The target is the DUF4440 domain-containing protein from Calidithermus.

Target sequence: MSPKDAVLRAALERSAALVKGDREALERLLHPNFTYINAGGARMNLEEYLQTYVSLGDMRWEQQELDQVQIEFYGDTAVLTARLHDRATHQGRVFEAYFQTTQVYVHTPQGWRCVAAQTTQAPQE

Starting binder, the first template: MLEKLFKKVEKMDPLGLLMIIHDLVIEIQEEIRKKSGSDDDDDEELEEIAEIIYKAAQKMNRDELKELVIILAKMLEKLQ

Folding the sequences together gives this model.
């Protein structure tokens, strides 16, 4: 498996784990020092991220698709950029939005793990 | 009530803001129904207006969504 394929797989598995609400999978796919900045400007560590998007909240993730993926390598670090298409349900209604994301992956003995990510609303064109 | 809501949404992402907007519209509809009584034509008009709001909100950026939350919250407060 190429390094690019490995990082892409890690990113896709991260999104799938979010959709499944699989906290244990996210803890393996995210670095213990994970830092996240959401599209509203909130900064979170790993535990805060998991509480916000997995354990608390009344939304149910249905989908997070990535497209326009670009991956650049800097030694054992990879910078992924992509567009996200998110869907979630809340009280029986589907909500969706597009985002742009930057995700930083580091190569560890356990594989590629996301150590930092920032998401913002996608540009309107 | 408004202070707590504004603090909650200050750093909320757009998906969260859309869900708050949905909840506010539902509460506004409920308050309007209480004041006008049961009229089937009014209920259909309320649902049509709600769908217009939801469709417009889907195209809004975060700042626009926050402003819509503020507008709806003030409207709800006035009805209560």

Everything here is in silico: the structures are modelled, the outcomes come from a model's scoring of the interface, and nothing has been measured.

**Variant 1: P14A**

For binding to the target, is the P14A variant an upgrade or a downgrade?

Prediction: A downgrade. P14 opens the binder's second helix, where it touches the target's A39, F99 and Q121. With alanine there, the model no longer places the side chain with confidence. A likely reason is size: alanine is nonpolar too, but offers less surface to the aromatic F99. The template stays as it was.

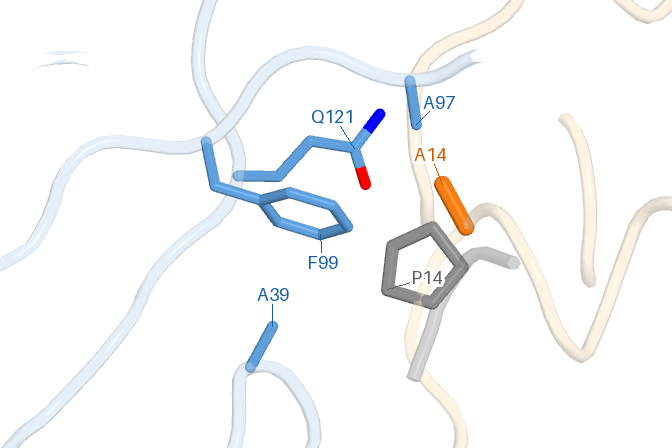
P14A, with the old side chain in gray, the new one in orange and the target's A39, A97, F99 and Q121 in blue. Each close-up shows one of several predicted models, with close polar atoms joined by dashes; the discussion ignores those that don't recur across predictions.

**Variant 2: R62L**

Could you be kind and say whether, after R62L, the binder attaches to the target better than before?

Prediction: Yes, it attaches better. Residue 62 is in the binder's fourth helix. R62 lies against the target's G40, and its backbone hydrogen-bonds to the target's Q121. L62 keeps the backbone bond but loses the G40 contact. Elsewhere, the binder's D13 now reaches N38, L15 reaches M59 and H22 reaches H90. Leucine perhaps suits this spot because it carries no charge to be buried. L62 joins the template.

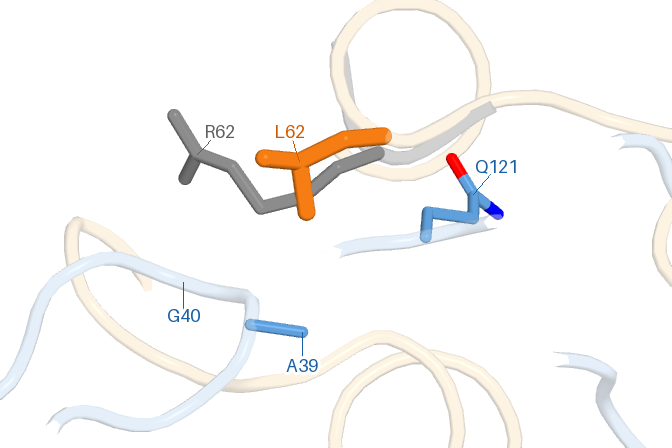
R62L beside the target's A39, G40 and Q121.

**Variant 3: K11R/L15Q/N61H**

I'd welcome your opinion on whether K11R/L15Q/N61H pushes the affinity of the binder up or down.

Prediction: Down, by a wide margin. K11, in a loop, has a backbone hydrogen bond to the target's N38 and touches G41 and A42. L15, in the second helix, sits among M59, W61, F95, E96, A97 and F99. N61, in another loop, only grazes Q121. None of the three replacements is placed confidently. Putting a polar glutamine into L15's largely greasy surroundings is a plausible cause, but the three mutations came together and cannot be separated. The template is unchanged.

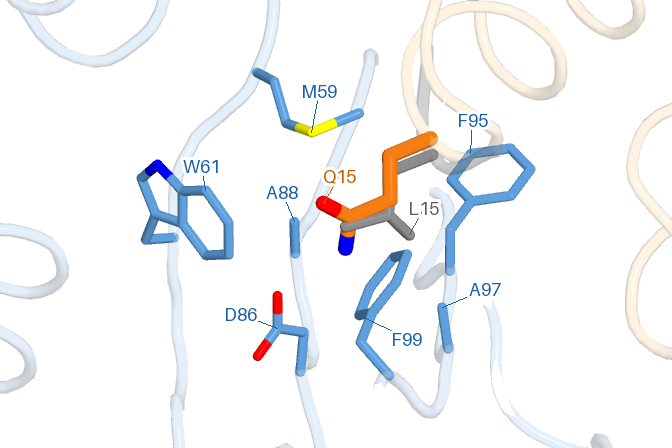
L15Q among the target's M59, W61, D86, A88, F95, A97 and F99.

**Variant 4: L62E**

Is the L62E variant an upgrade or a downgrade for binding to the target?

Prediction: A downgrade, and a large one. In the template, L62 hydrogen-bonds through its backbone to the target's Q121. E62 has no reliable placement, so that bond can't be counted on. Position 62 has now held arginine, leucine and glutamate, and only glutamate brings a sharp loss, so a negative charge may be what fits badly here. L62 stays.

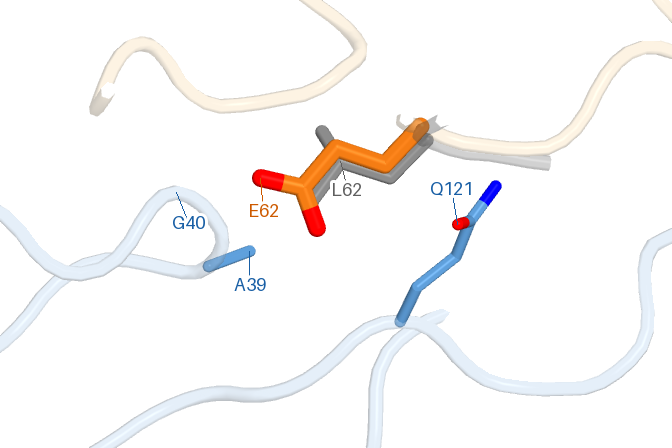
L62E beside the target's A39, G40 and Q121.

**Variant 5: D23Y**

Would you say that after D23Y the binder attaches to the target better than before?

Prediction: No, about as before. D23, in the second helix, hydrogen-bonds to the target's H90 and lies against it. Y23 makes only slight contact with H90. Some contacts further away go too: D13 with N38, and L15 with M59 and F99. The contacts alone would suggest a loss, so they don't explain the level result. The template keeps D23.

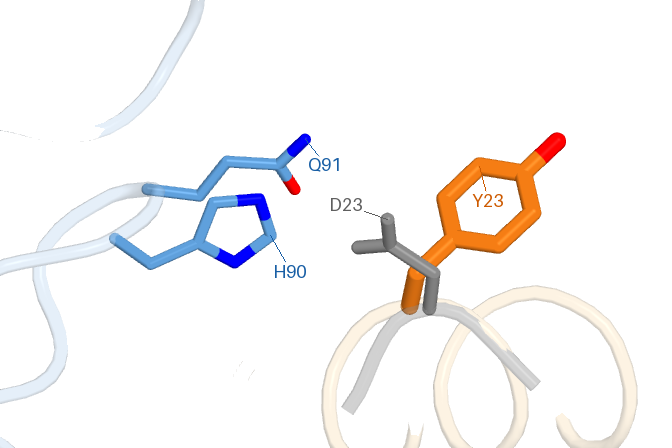
D23Y beside the target's H90 and Q91.

**Variant 6: M12S/H22N/Q58Y**

What is your opinion: does M12S/H22N/Q58Y push the affinity of the binder up or down?

Prediction: Down. M12 is in a loop, with a light touch on the target's G40; S12 does much the same, brushing N38 as well. H22, in the second helix, touches H90, Q91, R93 and F95, while N22 keeps only F95. Q58, in the third helix, touches F95 and its side chain hydrogen-bonds to the backbone of E96; Y58 stays on F95 but bonds to the backbone of V94 instead. Asparagine's shorter side chain may account for the lost reach at 22, though no single mutation can be blamed. The template stands.

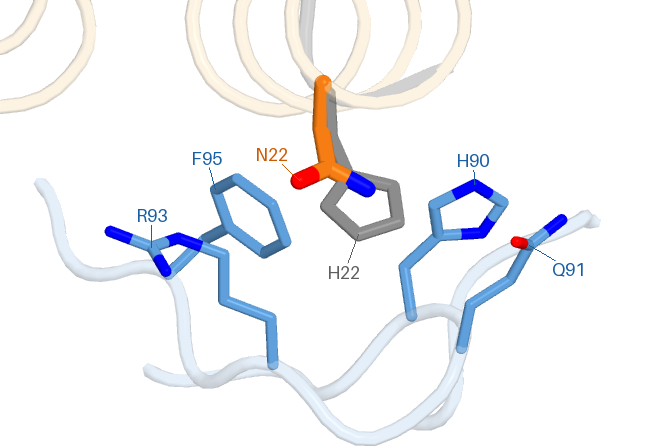
H22N beside the target's H90, Q91, R93 and F95.

**Variant 7: K11L**

Is the K11L variant an upgrade or a downgrade for binding?

Prediction: Neither; a sideways move. L11 keeps the backbone hydrogen bond to the target's N38 and the contacts with G41 and A42, and adds G40. The likely reason for so little change is that the bond comes from the backbone, which both residues have, while the small target residues nearby accept either side chain. The template keeps K11.

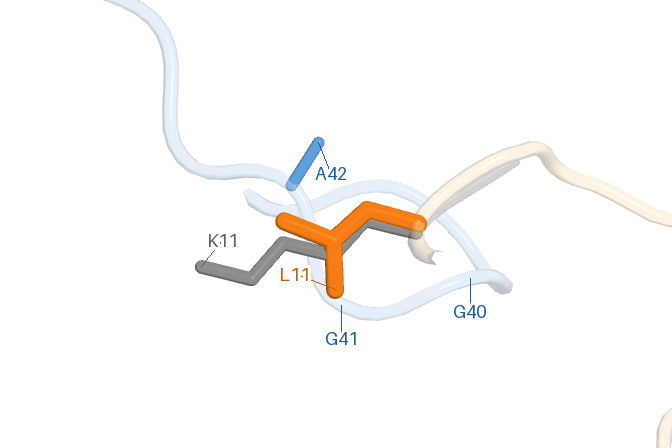
K11L beside the target's G40, G41 and A42.

**Variant 8: P14D**

After P14D, does the binder attach to the target better than before?

Prediction: No, it attaches much less well. P14, at the start of the second helix, again begins in contact with the target's A39, F99 and Q121, and D14 is not confidently placed against any of them. Aspartate is charged, which probably sits poorly beside A39 and F99. Proline remains in the template.

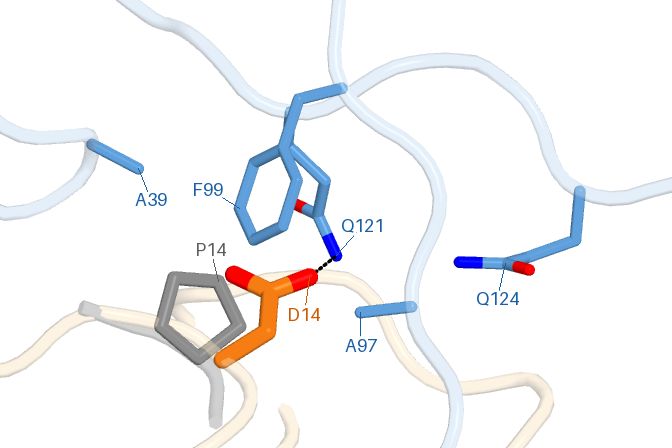
P14D beside the target's A39, A97, F99, Q121 and Q124.

**Variant 9: L18V/M19H**

Does L18V/M19H push the affinity of the binder up or down, in your opinion?

Prediction: Down, and far. Both positions are in the second helix. L18 rests on the target's F95, and M19 touches M59 and H90. Neither V18 nor H19 has a dependable placement. Valine is smaller than leucine, and histidine is more polar than methionine; either change could weaken these contacts, but the pair was tried only together. The template is kept.

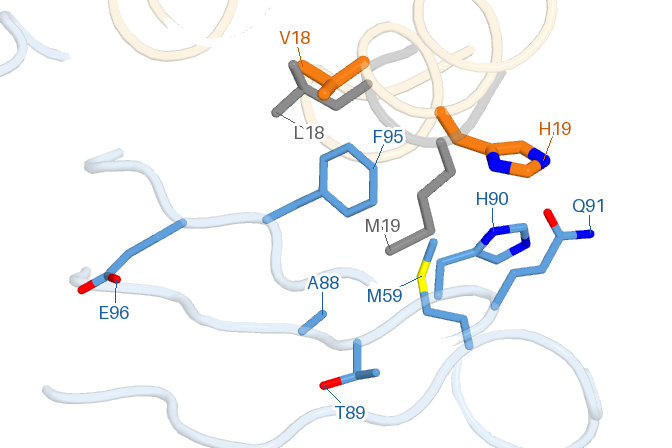
L18V and M19H near the target's M59, A88, T89, H90, Q91, F95 and E96.

**Variant 10: M19Y/M60T**

Upgrade or downgrade: which is the M19Y/M60T variant, for binding to the target?

Prediction: A downgrade, again a large one. M19 touches the target's M59 and H90 from the second helix, while M60, in a loop, hydrogen-bonds through its backbone to Q121. Neither Y19 nor T60 is placed with confidence. Tyrosine is a good deal bulkier than methionine and may not fit, but the threonine could equally be at fault. Both methionines stay.

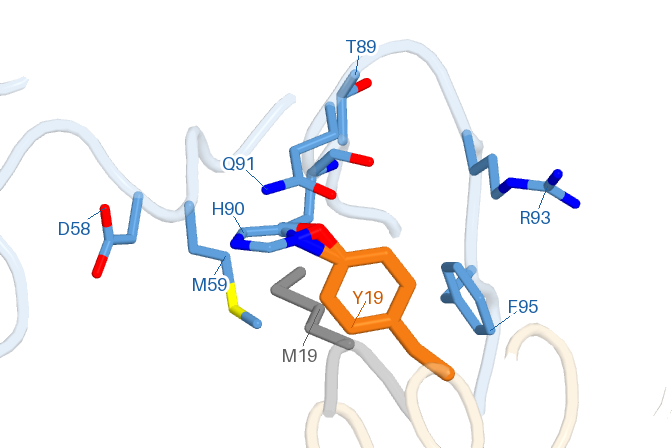
M19Y near the target's D58, M59, T89, H90, Q91, R93 and F95.

**Variant 11: K11I/D13H**

With K11I/D13H in place, does the binder attach to the target better than the template does?

Prediction: No, far less well. Both residues are in the loop before the second helix. K11 holds N38 through its backbone and touches G41 and A42; D13 touches N38 and A39 and hydrogen-bonds to the target's Y53. Neither I11 nor H13 settles into a trusted position. Since K11L alone changed little, losing aspartate's bond to Y53 is the likelier cause, though isoleucine is not cleared. The template is unchanged.

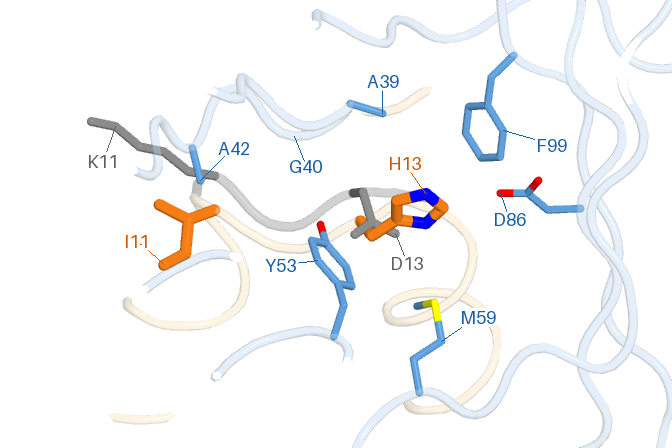
K11I and D13H near the target's A39, G40, A42, Y53, M59, D86 and F99.

**Variant 12: M19A/H22Q**

I'd like your view on M19A/H22Q: does it push the affinity of the binder up or down?

Prediction: Up. A19 still touches the target's M59 and H90, as M19 did. H22 touches H90, Q91, R93 and F95; Q22 keeps H90 and F95, and its side chain hydrogen-bonds to the backbone of H90 and Q91. Glutamine's polar amide probably helps by making those bonds, but the two mutations were not tested apart. Both enter the template.

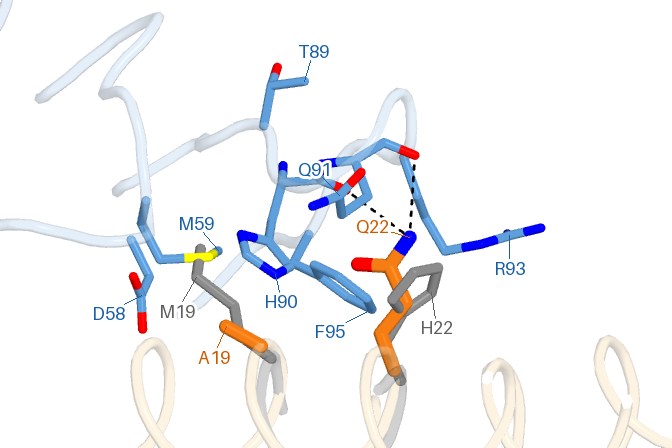
M19A and H22Q near the target's D58, M59, T89, H90, Q91, R93 and F95.

**Variant 13: Q58K/M60L**

For binding, is the Q58K/M60L variant an upgrade or a downgrade?

Prediction: A downgrade, by a wide margin. Q58, in the third helix, touches the target's F95 and hydrogen-bonds through its side chain to the backbone of E96. M60, in the loop that follows, makes only light contact with Q121. Neither K58 nor L60 is placed reliably. Losing glutamine's bond may matter most, yet the pair leaves that open. The template stays.

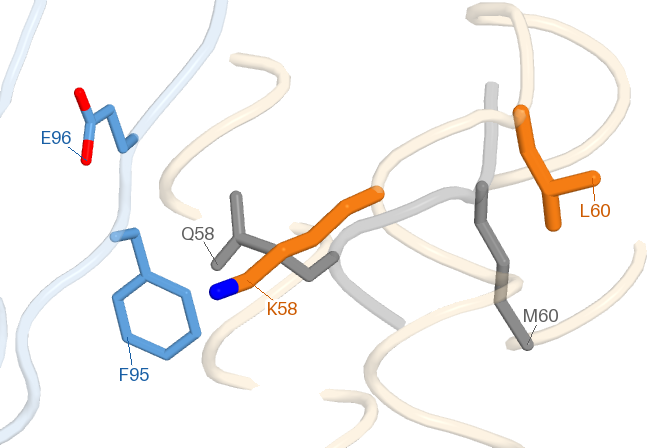
Q58K and M60L near the target's F95 and E96.

**Variant 14: L18I/Q22T**

Could you say whether L18I/Q22T makes the binder attach to the target better than before?

Prediction: No, it attaches much less well. I18 still lies on the target's F95, just as L18 did. Q22, with its hydrogen bonds to the backbone of H90 and Q91, gives way to T22, which has only a faint touch on F95. Threonine is shorter than glutamine and probably cannot reach as far. Isoleucine's share is unknown. The template keeps L18 and Q22.

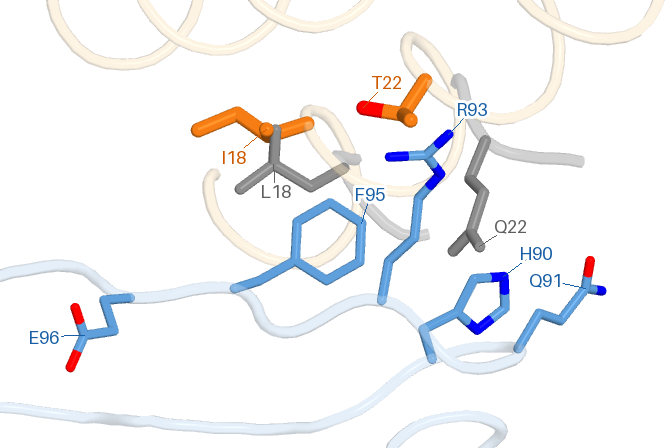
L18I and Q22T near the target's H90, Q91, R93, F95 and E96.

**Variant 15: L18M/Q22I/S38D**

Up or down: where does L18M/Q22I/S38D push the affinity of the binder, in your opinion?

Prediction: Up. M18 stays on the target's F95. I22 gives up Q22's hydrogen bonds and its F95 contact, but lies against H90, Q91 and R93, and the binder's I26 now reaches Q91 as well. Residue 38, in a loop, has no steady contact as serine or as aspartate. Isoleucine's larger nonpolar surface may repay the lost bonds, though the three mutations came as a set. All three join the template.

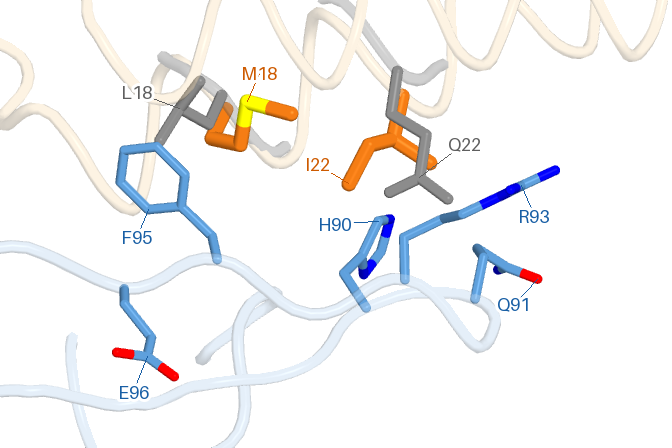
L18M and Q22I near the target's H90, Q91, R93, F95 and E96.

**Variant 16: D43T**

Is the D43T variant an upgrade or a downgrade for binding to the target?

Prediction: Neither; a sideways move. Residue 43, in the third helix, has no steady contact with the target before or after. Small shifts appear elsewhere: P14 gains A39 while D13 loses it, L15 gains E96 and A97, and I22 loses H90 and Q91. A position away from the interface would be expected to matter little. D43 stays.

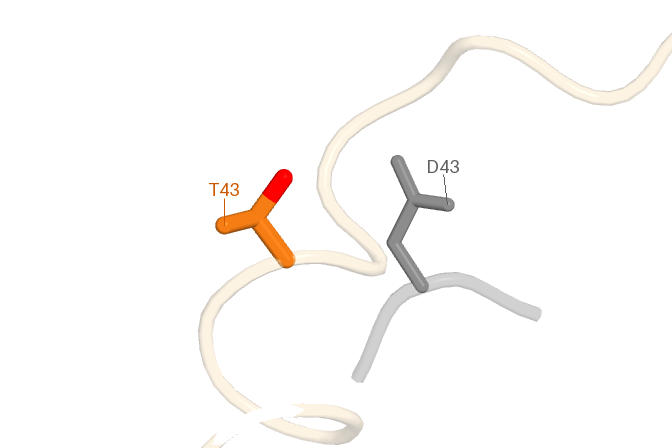
D43T, with the old binder laid onto the new pose; no target residue is close enough to be drawn.

**Variant 17: D42V**

Does the binder attach to the target better after D42V than before?

Prediction: No, about as before. D42 neighbours D43 in the third helix and likewise has no steady contact with the target; nor does V42. Swapping a charge for a greasy side chain here leaves the modelled interface much as it was. The template keeps D42.

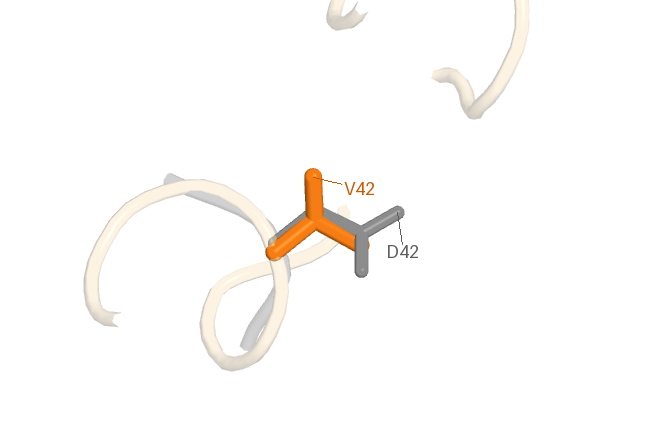
D42V; no target residue is close enough to be drawn.

**The final template**

The best design overall is the template set by L18M/Q22I/S38D, which also carries R62L and M19A. It is predicted to bind far better than the starting binder.

Final sequence: MLEKLFKKVEKMDPLGLMAIIIDLVIEIQEEIRKKSGDDDDDDEELEEIAEIIYKAAQKMNLDELKELVIILAKMLEKLQ

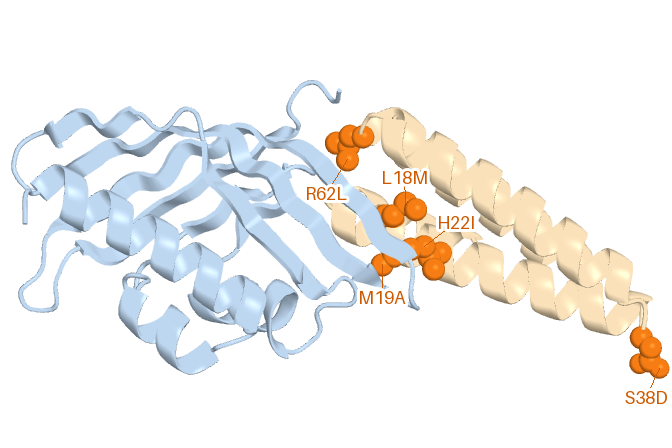
The whole final complex, target in pale blue and binder in pale orange, with the side chains that differ from the start as orange spheres.

**What this target wants from a binder**

The predictions favor a second helix that lays nonpolar side chains on the target's strands. Position 14 wants proline: alanine and aspartate both lose, aspartate more heavily. Position 15 probably wants to stay greasy, near W61 and F95, though glutamine was tried only in company. Position 18 accepts leucine or methionine against F95. Position 19 seems to favor a small alanine over tyrosine or histidine, and position 22 a side chain with reach, such as glutamine or isoleucine, over asparagine or threonine; all of these were tested in combinations.

Around the helix, keep D13 for Y53 and Q58 for the backbone of E96, since the variants that replaced them fell, again with other changes present. At 62, leucine is favored and glutamate is best avoided. Position 11 takes lysine or leucine, as its backbone holds N38. E47 and E51 form modelled salt bridges with the target's R93; they were never varied, so keeping them is simply the cautious choice. D23 tolerates tyrosine, and positions 42 and 43 look free to change.